The target is a PIN domain-containing protein from the Patescibacteria group.

Target sequence (residues written without a prefix): MMKLYLDNSFLNRPFDNPNVVQNRLEAEILFLILRLVRERKVILVNSAMIEYENSLNPFPERKAFIKEFLKNSKIYQNVDEEIYFEAKRIVKKFKIKPIDALHLATAIKAKVDYFITCDYNLVRKFKGKLKVITPLNFLREYEKYKN

Starting antibody Fv (heavy chain H: and light chain L:, each numbered sequentially): VH: EVKLEESGGGLVQPGGSMKLSCAASGFTFSSYEMDWVRQSPEKGLEWVAEIDSKKYNYAIHYAESVKGRFTVSRDDSKSSVYLQMNSLRAEDTGIYYCSGARGRYWGQGTLVTVSA VL: QVVLTQSPGIMSASPGEKVTITCSASSSVFLMYWFQQKPGTSPKLWIYSTNKLMSGVPARFRGSGSGTSYSLTISRMEAEDAATYYCQQNLDLETTFGGGTKLEIK

In silico complex, binder last:
Amino acid sequence: MMKLYLDNSFLNRPFDNPNVVQNRLEAEILFLILRLVRERKVILVNSAMIEYENSLNPFPERKAFIKEFLKNSKIYQNVDEEIYFEAKRIVKKFKIKPIDALHLATAIKAKVDYFITCDYNLVRKFKGKLKVITPLNFLREYEKYKN
Amino acid sequence: EVKLEESGGGLVQPGGSMKLSCAASGFTFSSYEMDWVRQSPEKGLEWVAEIDSKKYNYAIHYAESVKGRFTVSRDDSKSSVYLQMNSLRAEDTGIYYCSGARGRYWGQGTLVTVSA
Amino acid sequence: QVVLTQSPGIMSASPGEKVTITCSASSSVFLMYWFQQKPGTSPKLWIYSTNKLMSGVPARFRGSGSGTSYSLTISRMEAEDAATYYCQQNLDLETTFGGGTKLEIK
Repeated sequence: MMKLYLDNSFLNRPFDNPNVVQNRLEAEILFLILRLVRERKVILVNSAMIEYENSLNPFPERKAFIKEFLKNSKIYQNVDEEIYFEAKRIVKKFKIKPIDALHLATAIKAKVDYFITCDYNLVRKFKGKLKVITPLNFLREYEKYKN
Repeated sequence: EVKLEESGGGLVQPGGSMKLSCAASGFTFSSYEMDWVRQSPEKGLEWVAEIDSKKYNYAIHYAESVKGRFTVSRDDSKSSVYLQMNSLRAEDTGIYYCSGARGRYWGQGTLVTVSA
Repeated sequence: QVVLTQSPGIMSASPGEKVTITCSASSSVFLMYWFQQKPGTSPKLWIYSTNKLMSGVPARFRGSGSGTSYSLTISRMEAEDAATYYCQQNLDLETTFGGGTKLEIK
């Protein structure tokens, strides 16, 4: 069963400016993924990095929504020293920001099938084996997988 | 029991070259990233270069201040790491340490003095 | 690159005093590392991953902090604790160290 890691840029999407059509589309995909998780068609992966970044979220409504969303996860990945030093390698190899590299290293350790992000710079910069894609590209891949 | 020993330091003129060596024992050298770190009164501790293990294709990275002038290398069969320093400048003066196992092992350091 | 600013640069403490050394980062870091160095010796890793003591480090030492603000605390100063302490971040593109805090015994 497919394992999905959704970063905080994606988890926050329902609260972003709705006048941007892409934000609305990406929020719809987030709720589709939630339905797929509840129908046991995909597995949601939570992590210490997702929770850490959410703990810094200054908006109580967003923080609470994300906490409730993450209760649907069946897998939790903690961050250990090995993940930390893998993140260091990602920072140096791809010039990716440290917090994003920590998310990527954590997702790699958890052996997720897709890392889904609304950060298009992250999608462009990361060239490792882990599949880092946008929500729209995930929807396209999932429709292929069903067939 | 773990030992890192640097050698090759000394006095050199600006523009000159020098090669440092670091011999390791007491741990599985080939499994670890190795670093060069230098220390001076003016800049304190300054990371210089790293070279990763074979598992990570011996990936190499340099501090911007030394890029293009310094070359790090390793020989796993000799449990040794090296630093070739070219086009040396006065600001390169300092004690050069090799370090491994994520800062857990350090050598005693070797002094490099760049002076006319 | 991330600049680490340590405070104070030099301090003295009497035996039994509580000591706090701070390290401020120019941008948010995830973990902080601390090294102890005595004159004529190389640095020794003292505290890793912000709050974990290396083997052999006395329990009177404590590391703490998050984001841009980190500290090393000695609950009760002892003569053997006199040394220079350096903080380090090692996640960003270039590893950087603080300028050091020289801790002396009164």

All structures and binding changes here are computed predictions, not measurements.

## Step 1: H:E33F

H:E33, in CDR-H1, only grazes the target's K88. With H:E33F, the binder is predicted to bind the target more tightly, and the variant becomes the parent sequence.

The new ring packs against F85 on a target helix. Nearby, L:Y33 also gains contact with F85 and a hydrogen bond to E81, while H:R102 packs against E81. The likely benefit is that a little-used charge gives way to a hydrophobic ring that helps enclose F85.

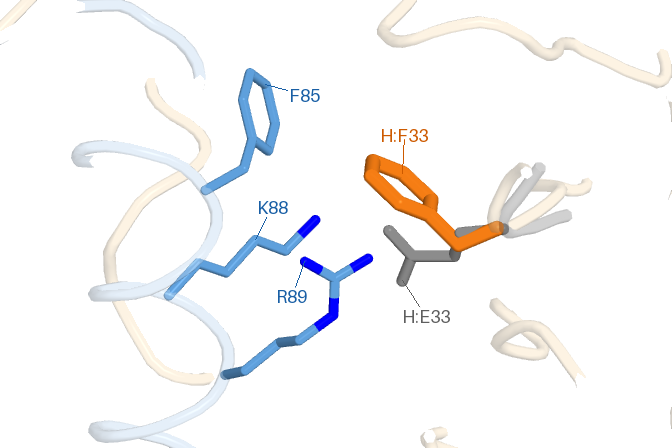
H:E33F near F85, K88 and R89, with the old side chain in gray, the new one in orange and target residues in blue. These views use one predicted model apiece and draw its polar contacts as dashes; the text follows the consensus of the predictions, so the two can differ.

## Step 2: H:R102Y

H:R102, in CDR-H3, forms a salt bridge with E81 and lies against both E81 and F85. In the model, H:R102Y is a setback for binding, so the parent sequence keeps arginine.

Tyrosine still touches F85 and forms a hydrogen bond to R89, and L:N90 gains a backbone hydrogen bond to K88. However, the salt bridge disappears, and H:F33 and L:N90 lose contact with F85. Arginine probably suits this spot because it offers both a charge for E81 and a long aliphatic stem for F85.

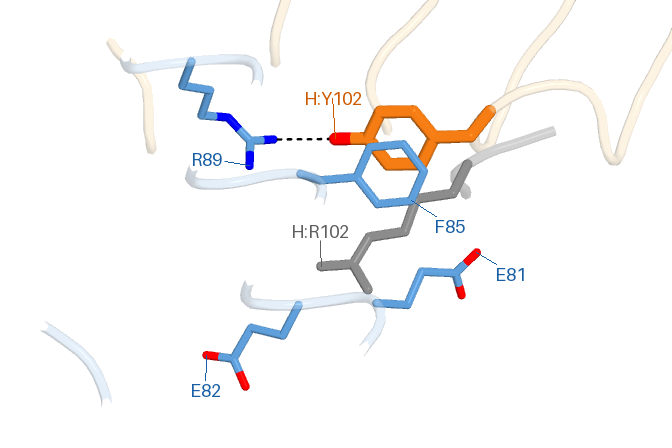
H:R102Y with the target's E81, E82, F85 and R89.

## Step 3: L:L31Y

L:L31, in CDR-L1, rests against the target's Y84. The L:L31Y variant is predicted to bind more tightly than the parent sequence, and the mutation is carried forward.

Tyrosine preserves the Y84 contact and adds a hydrogen bond to the backbone of V79, in a target loop. L:N90 also picks up a backbone hydrogen bond to K88. The gain plausibly comes from a side chain that packs as leucine does while reaching a polar group that leucine cannot satisfy.

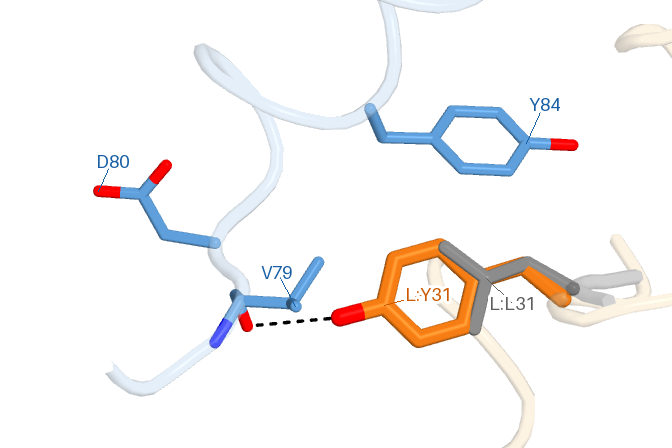
L:L31Y with the target's V79, D80 and Y84.

## Step 4: H:R102Y

This mutation is now made in the parent sequence containing L:Y31, where H:R102 still pairs with E81 and packs against E81 and F85. When H:R102Y is applied, binding is expected to weaken, and the mutation is dropped.

Tyrosine retains only the F85 contact, with no bond to R89 this time. Both backgrounds lose the arginine's hold on E81, which suggests that an aromatic ring alone is an inadequate substitute.

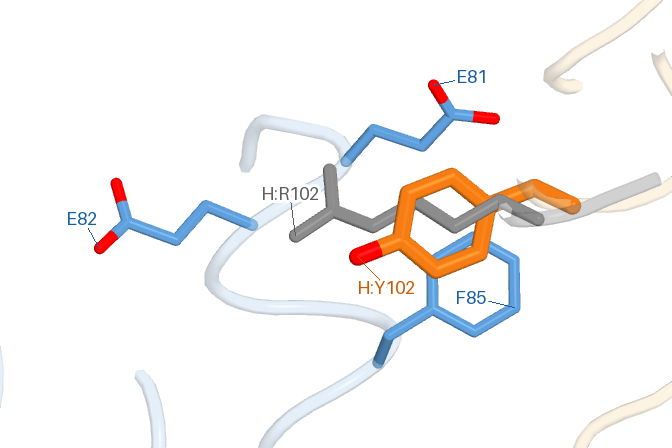
H:R102Y with the target's E81, E82 and F85.

## Step 5: L:F30W

L:F30, in CDR-L1, covers a largely hydrophobic patch made of M49, Y52, V79, Y84 and L102. Relative to the parent sequence, L:F30W makes a poorer predicted binder and is not kept.

Tryptophan touches the same residues. L:S28 gains a hydrogen bond to Y52 and L:L91 a backbone hydrogen bond to Y84, while H:R102 stops packing against E81. These contacts do not clearly explain the decline, although the larger ring may fit less comfortably.

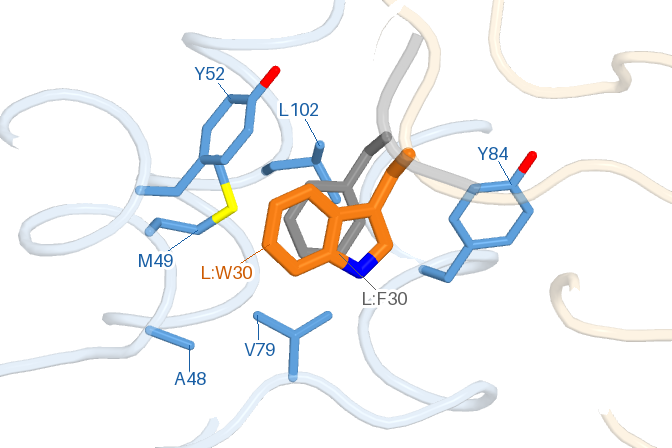
L:F30W with the target's A48, M49, Y52, V79, Y84 and L102.

## Step 6: H:R104K

H:R104, in CDR-H3, also forms a salt bridge with E81. With H:R104K, the modelled binder holds the target about as tightly, and the parent sequence stays unchanged.

Lysine makes no lasting contact with the target. L:Y33 loses its hydrogen bond to E81, and L:N90 no longer packs against Y84 or F85, but H:F33 reaches K88 and L:Y70 bonds to Y52. The H:R104 salt bridge seems dispensable, perhaps because H:R102 already supplies a countercharge for E81.

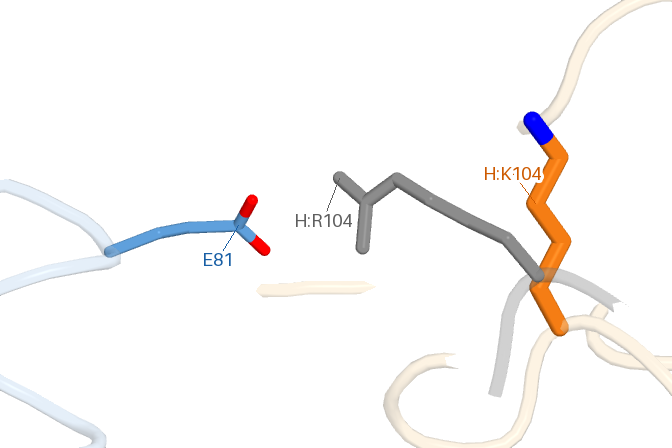
H:R104K with the target's E81.

## Step 7: L:F30Y

L:F30 still sits against M49, Y52, V79, Y84 and L102. The predicted result of L:F30Y is an improvement in binding, and it joins the parent sequence.

Tyrosine keeps the same packing partners, with no hydrogen bond of its own to the target. The additions are in the light-chain framework, where L:S66 packs against Y52 and L:Y70 hydrogen-bonds to it. Since tryptophan covers the same patch and fares worse, the benefit may lie in how the loop and framework settle around Y52, not in ring size.

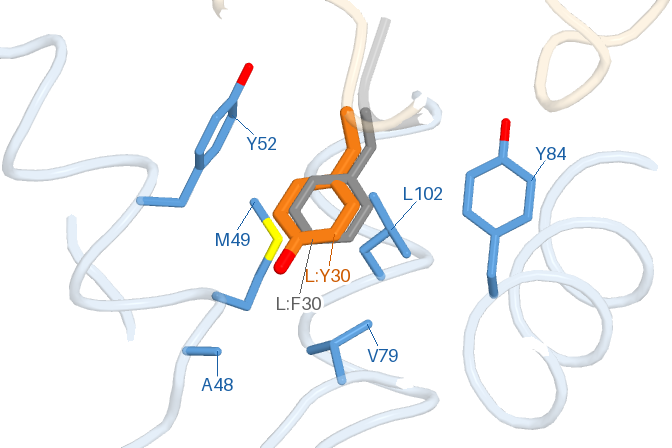
L:F30Y with the target's A48, M49, Y52, V79, Y84 and L102.

## Step 8: L:L93E

L:L93, in CDR-L3, touches V91, K92 and K95 near the end of a target helix and makes a backbone hydrogen bond to K92. The L:L93E variant is computed to bind about as tightly as the parent sequence, which retains leucine.

Glutamate keeps the backbone bond but gives up the packing, and it forms no salt bridge with the nearby lysines. The leucine's packing therefore seems to contribute little, and placing an acid near flexible lysines does not guarantee an ion pair.

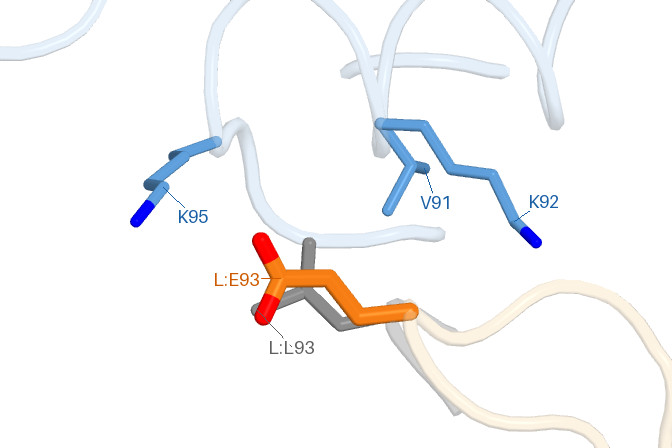
L:L93E with the target's V91, K92 and K95.

## Step 9: L:L93Y

The same leucine, lying against V91, K92 and K95, is now replaced by an aromatic residue. When L:L93Y is applied, predicted binding stays essentially level, and the mutation is not adopted.

Tyrosine packs along K92 and K95 but misses V91. Leucine, glutamate and tyrosine all preserve the backbone hydrogen bond to K92, suggesting that the main chain matters more here than the side chain.

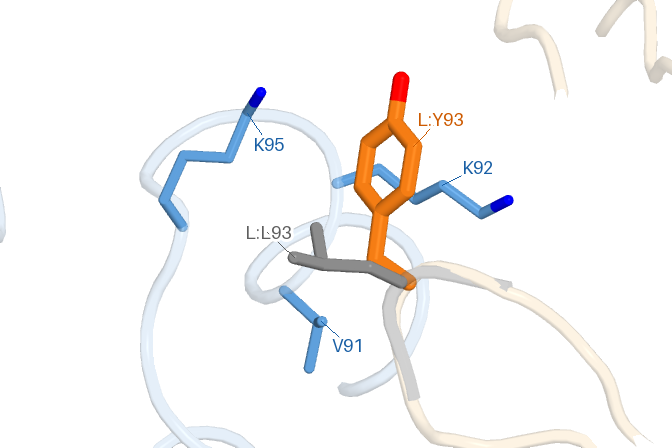
L:L93Y with the target's V91, K92 and K95.

## Step 10: L:S49D

L:S49, in CDR-L2, sits at the fringe of E81 with hardly any contact. Relative to the parent sequence, L:S49D gives a weaker predicted binder, so serine stays.

Aspartate puts a negative charge close to E81. L:Y33 loses its contacts with E81 and F85, and L:Y31 loses its bond to the V79 backbone, although H:F33 gains contact with K88. Repulsion between the acids probably unsettles the neighboring tyrosines, so even a position with little direct contact can constrain the choice of charge.

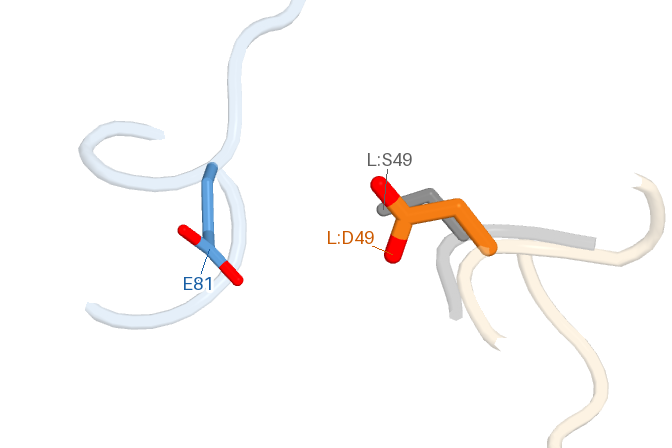
L:S49D with the target's E81.

## Step 11: L:Y30G

L:Y30 spans M49, Y52, V79, Y84 and L102. With L:Y30G, the binder is predicted to bind about as tightly as before, and the parent sequence keeps tyrosine.

Glycine only brushes Y52, I99 and L102, but its neighbors make new contacts: L:Y31 packs against V79 and L102, and L:S28 against I99. The H:R102 salt bridge to E81 is lost, as are the hydrogen bonds from L:Y31 to the V79 backbone and from the L:V29 backbone to Y52.

Repacking of CDR-L1 may offset these losses. A ring at L:30 is evidently not essential in the model, and the H:R102 salt bridge can be traded away when the interface rearranges.

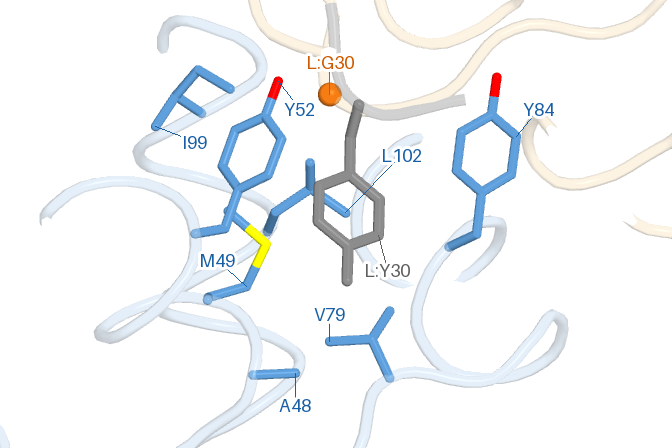
L:Y30G with the target's A48, M49, Y52, V79, Y84, I99 and L102.

## Step 12: L:L91F

L:L91, in CDR-L3, nestles among Y84, A87, K88, P98 and L102. For predicted binding, L:L91F is a large setback, and it is discarded.

Phenylalanine retains Y84, P98 and L102 and makes a backbone hydrogen bond to Y84, but no longer packs against A87 or K88. H:E50, in CDR-H2, loses its salt bridge to K88 and its packing on K92, and the L:V29 backbone bond to Y52 breaks. H:Y56 gains a hydrogen bond to R89, but H:R102 now lies close to that like charge. The ring is probably too bulky for the pocket and shifts both chains against the helix.

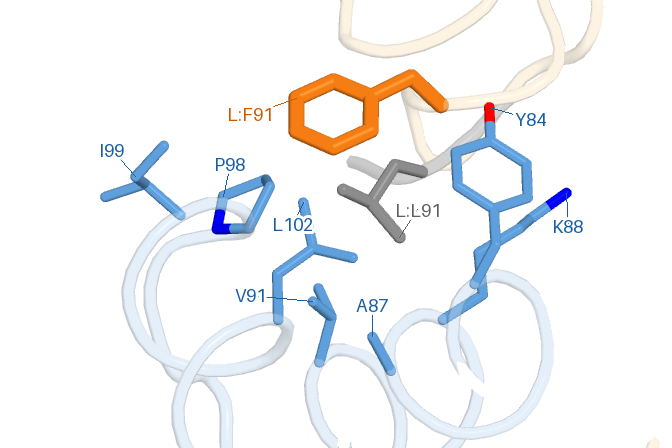
L:L91F with the target's Y84, A87, K88, V91, P98, I99 and L102.

## Step 13: L:Y33I

L:Y33, in CDR-L1, hydrogen-bonds to E81 and packs against F85. The L:Y33I variant is predicted to bind less tightly than the parent sequence and is set aside.

Isoleucine has no persistent contact with the target. Packing is also lost between H:Y56 and E86, L:Y30 and Y84, and L:S66 and Y52. New contact between L:Y48 and E81, and backbone bonds from L:N90 and L:L91 to Y84, do not make up the difference. Isoleucine likely lacks both the reach for F85 and the hydroxyl for E81.

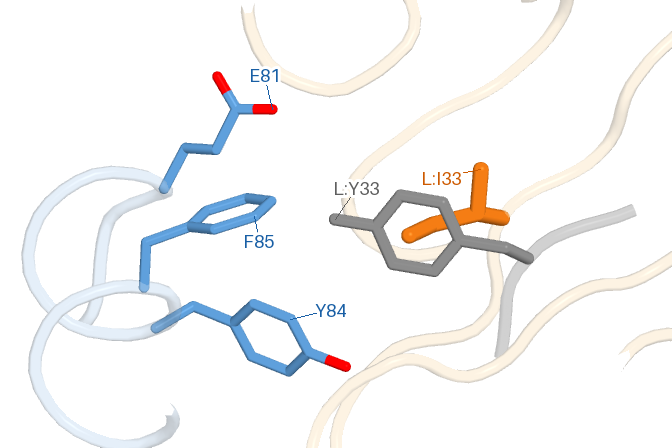
L:Y33I with the target's E81, Y84 and F85.

## Step 14: L:L91Y

L:L91 occupies the pocket lined by Y84, A87, K88, P98 and L102. When L:L91Y is applied, binding is expected to weaken sharply, so leucine remains.

Tyrosine makes a backbone hydrogen bond to Y84 but packs only against P98 and L102. As with phenylalanine, H:E50 loses its K88 salt bridge and K92 packing, and H:R102 comes close to R89. H:F33 also loses F85. The shared pattern suggests that the pocket accommodates a branched aliphatic side chain much better than these rings.

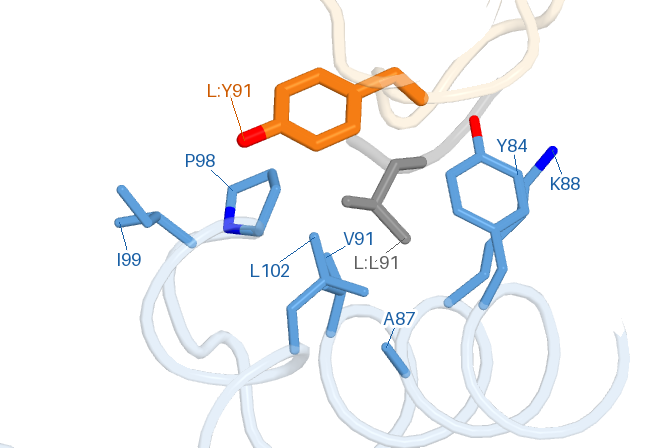
L:L91Y with the target's Y84, A87, K88, V91, P98, I99 and L102.

## The resulting design

The best design combines H:E33F, L:L31Y and L:F30Y. It is predicted to bind far better than the starting Fv, and its interface is modelled with confidence.

Final sequence: VH: EVKLEESGGGLVQPGGSMKLSCAASGFTFSSYFMDWVRQSPEKGLEWVAEIDSKKYNYAIHYAESVKGRFTVSRDDSKSSVYLQMNSLRAEDTGIYYCSGARGRYWGQGTLVTVSA VL: QVVLTQSPGIMSASPGEKVTITCSASSSVYYMYWFQQKPGTSPKLWIYSTNKLMSGVPARFRGSGSGTSYSLTISRMEAEDAATYYCQQNLDLETTFGGGTKLEIK

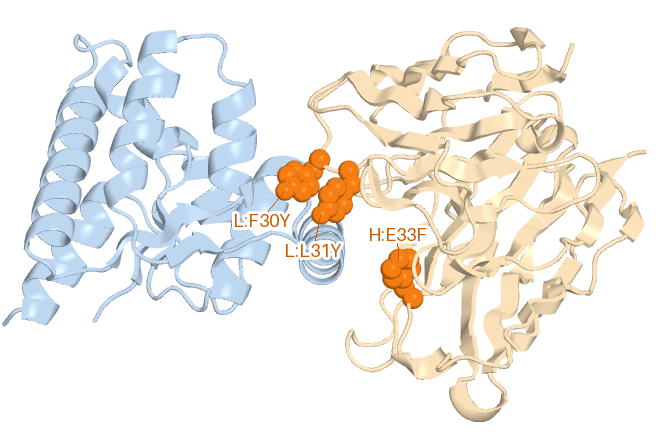
The final complex, with the target in pale blue, the binder in pale orange and the side chains that differ from the start as orange spheres.

## What this target wants

The predictions favor a binder that grips the helix running from E81 to K92. The most sensitive position tested is L:91, where leucine fits between Y84, A87, K88, P98 and L102. Around F85 and E81, they favor phenylalanine at H:33, tyrosine at L:33 and arginine at H:102. Tyrosine at L:31 joins packing on Y84 with a hydrogen bond to the V79 backbone.

Further along the helix, H:E50 pairs with K88 and K92, and H:D52 with R89. These acids complement the basic surface, though neither is tested by mutation.

There is more freedom elsewhere. L:30 does better with tyrosine than phenylalanine, yet glycine does about as well as tyrosine. L:93 accepts leucine, glutamate or tyrosine, and H:104 tolerates lysine.

The predictions argue most strongly against phenylalanine or tyrosine at L:91. They also disfavor tryptophan at L:30, tyrosine at H:102, isoleucine at L:33 and a negative charge beside E81 at L:49.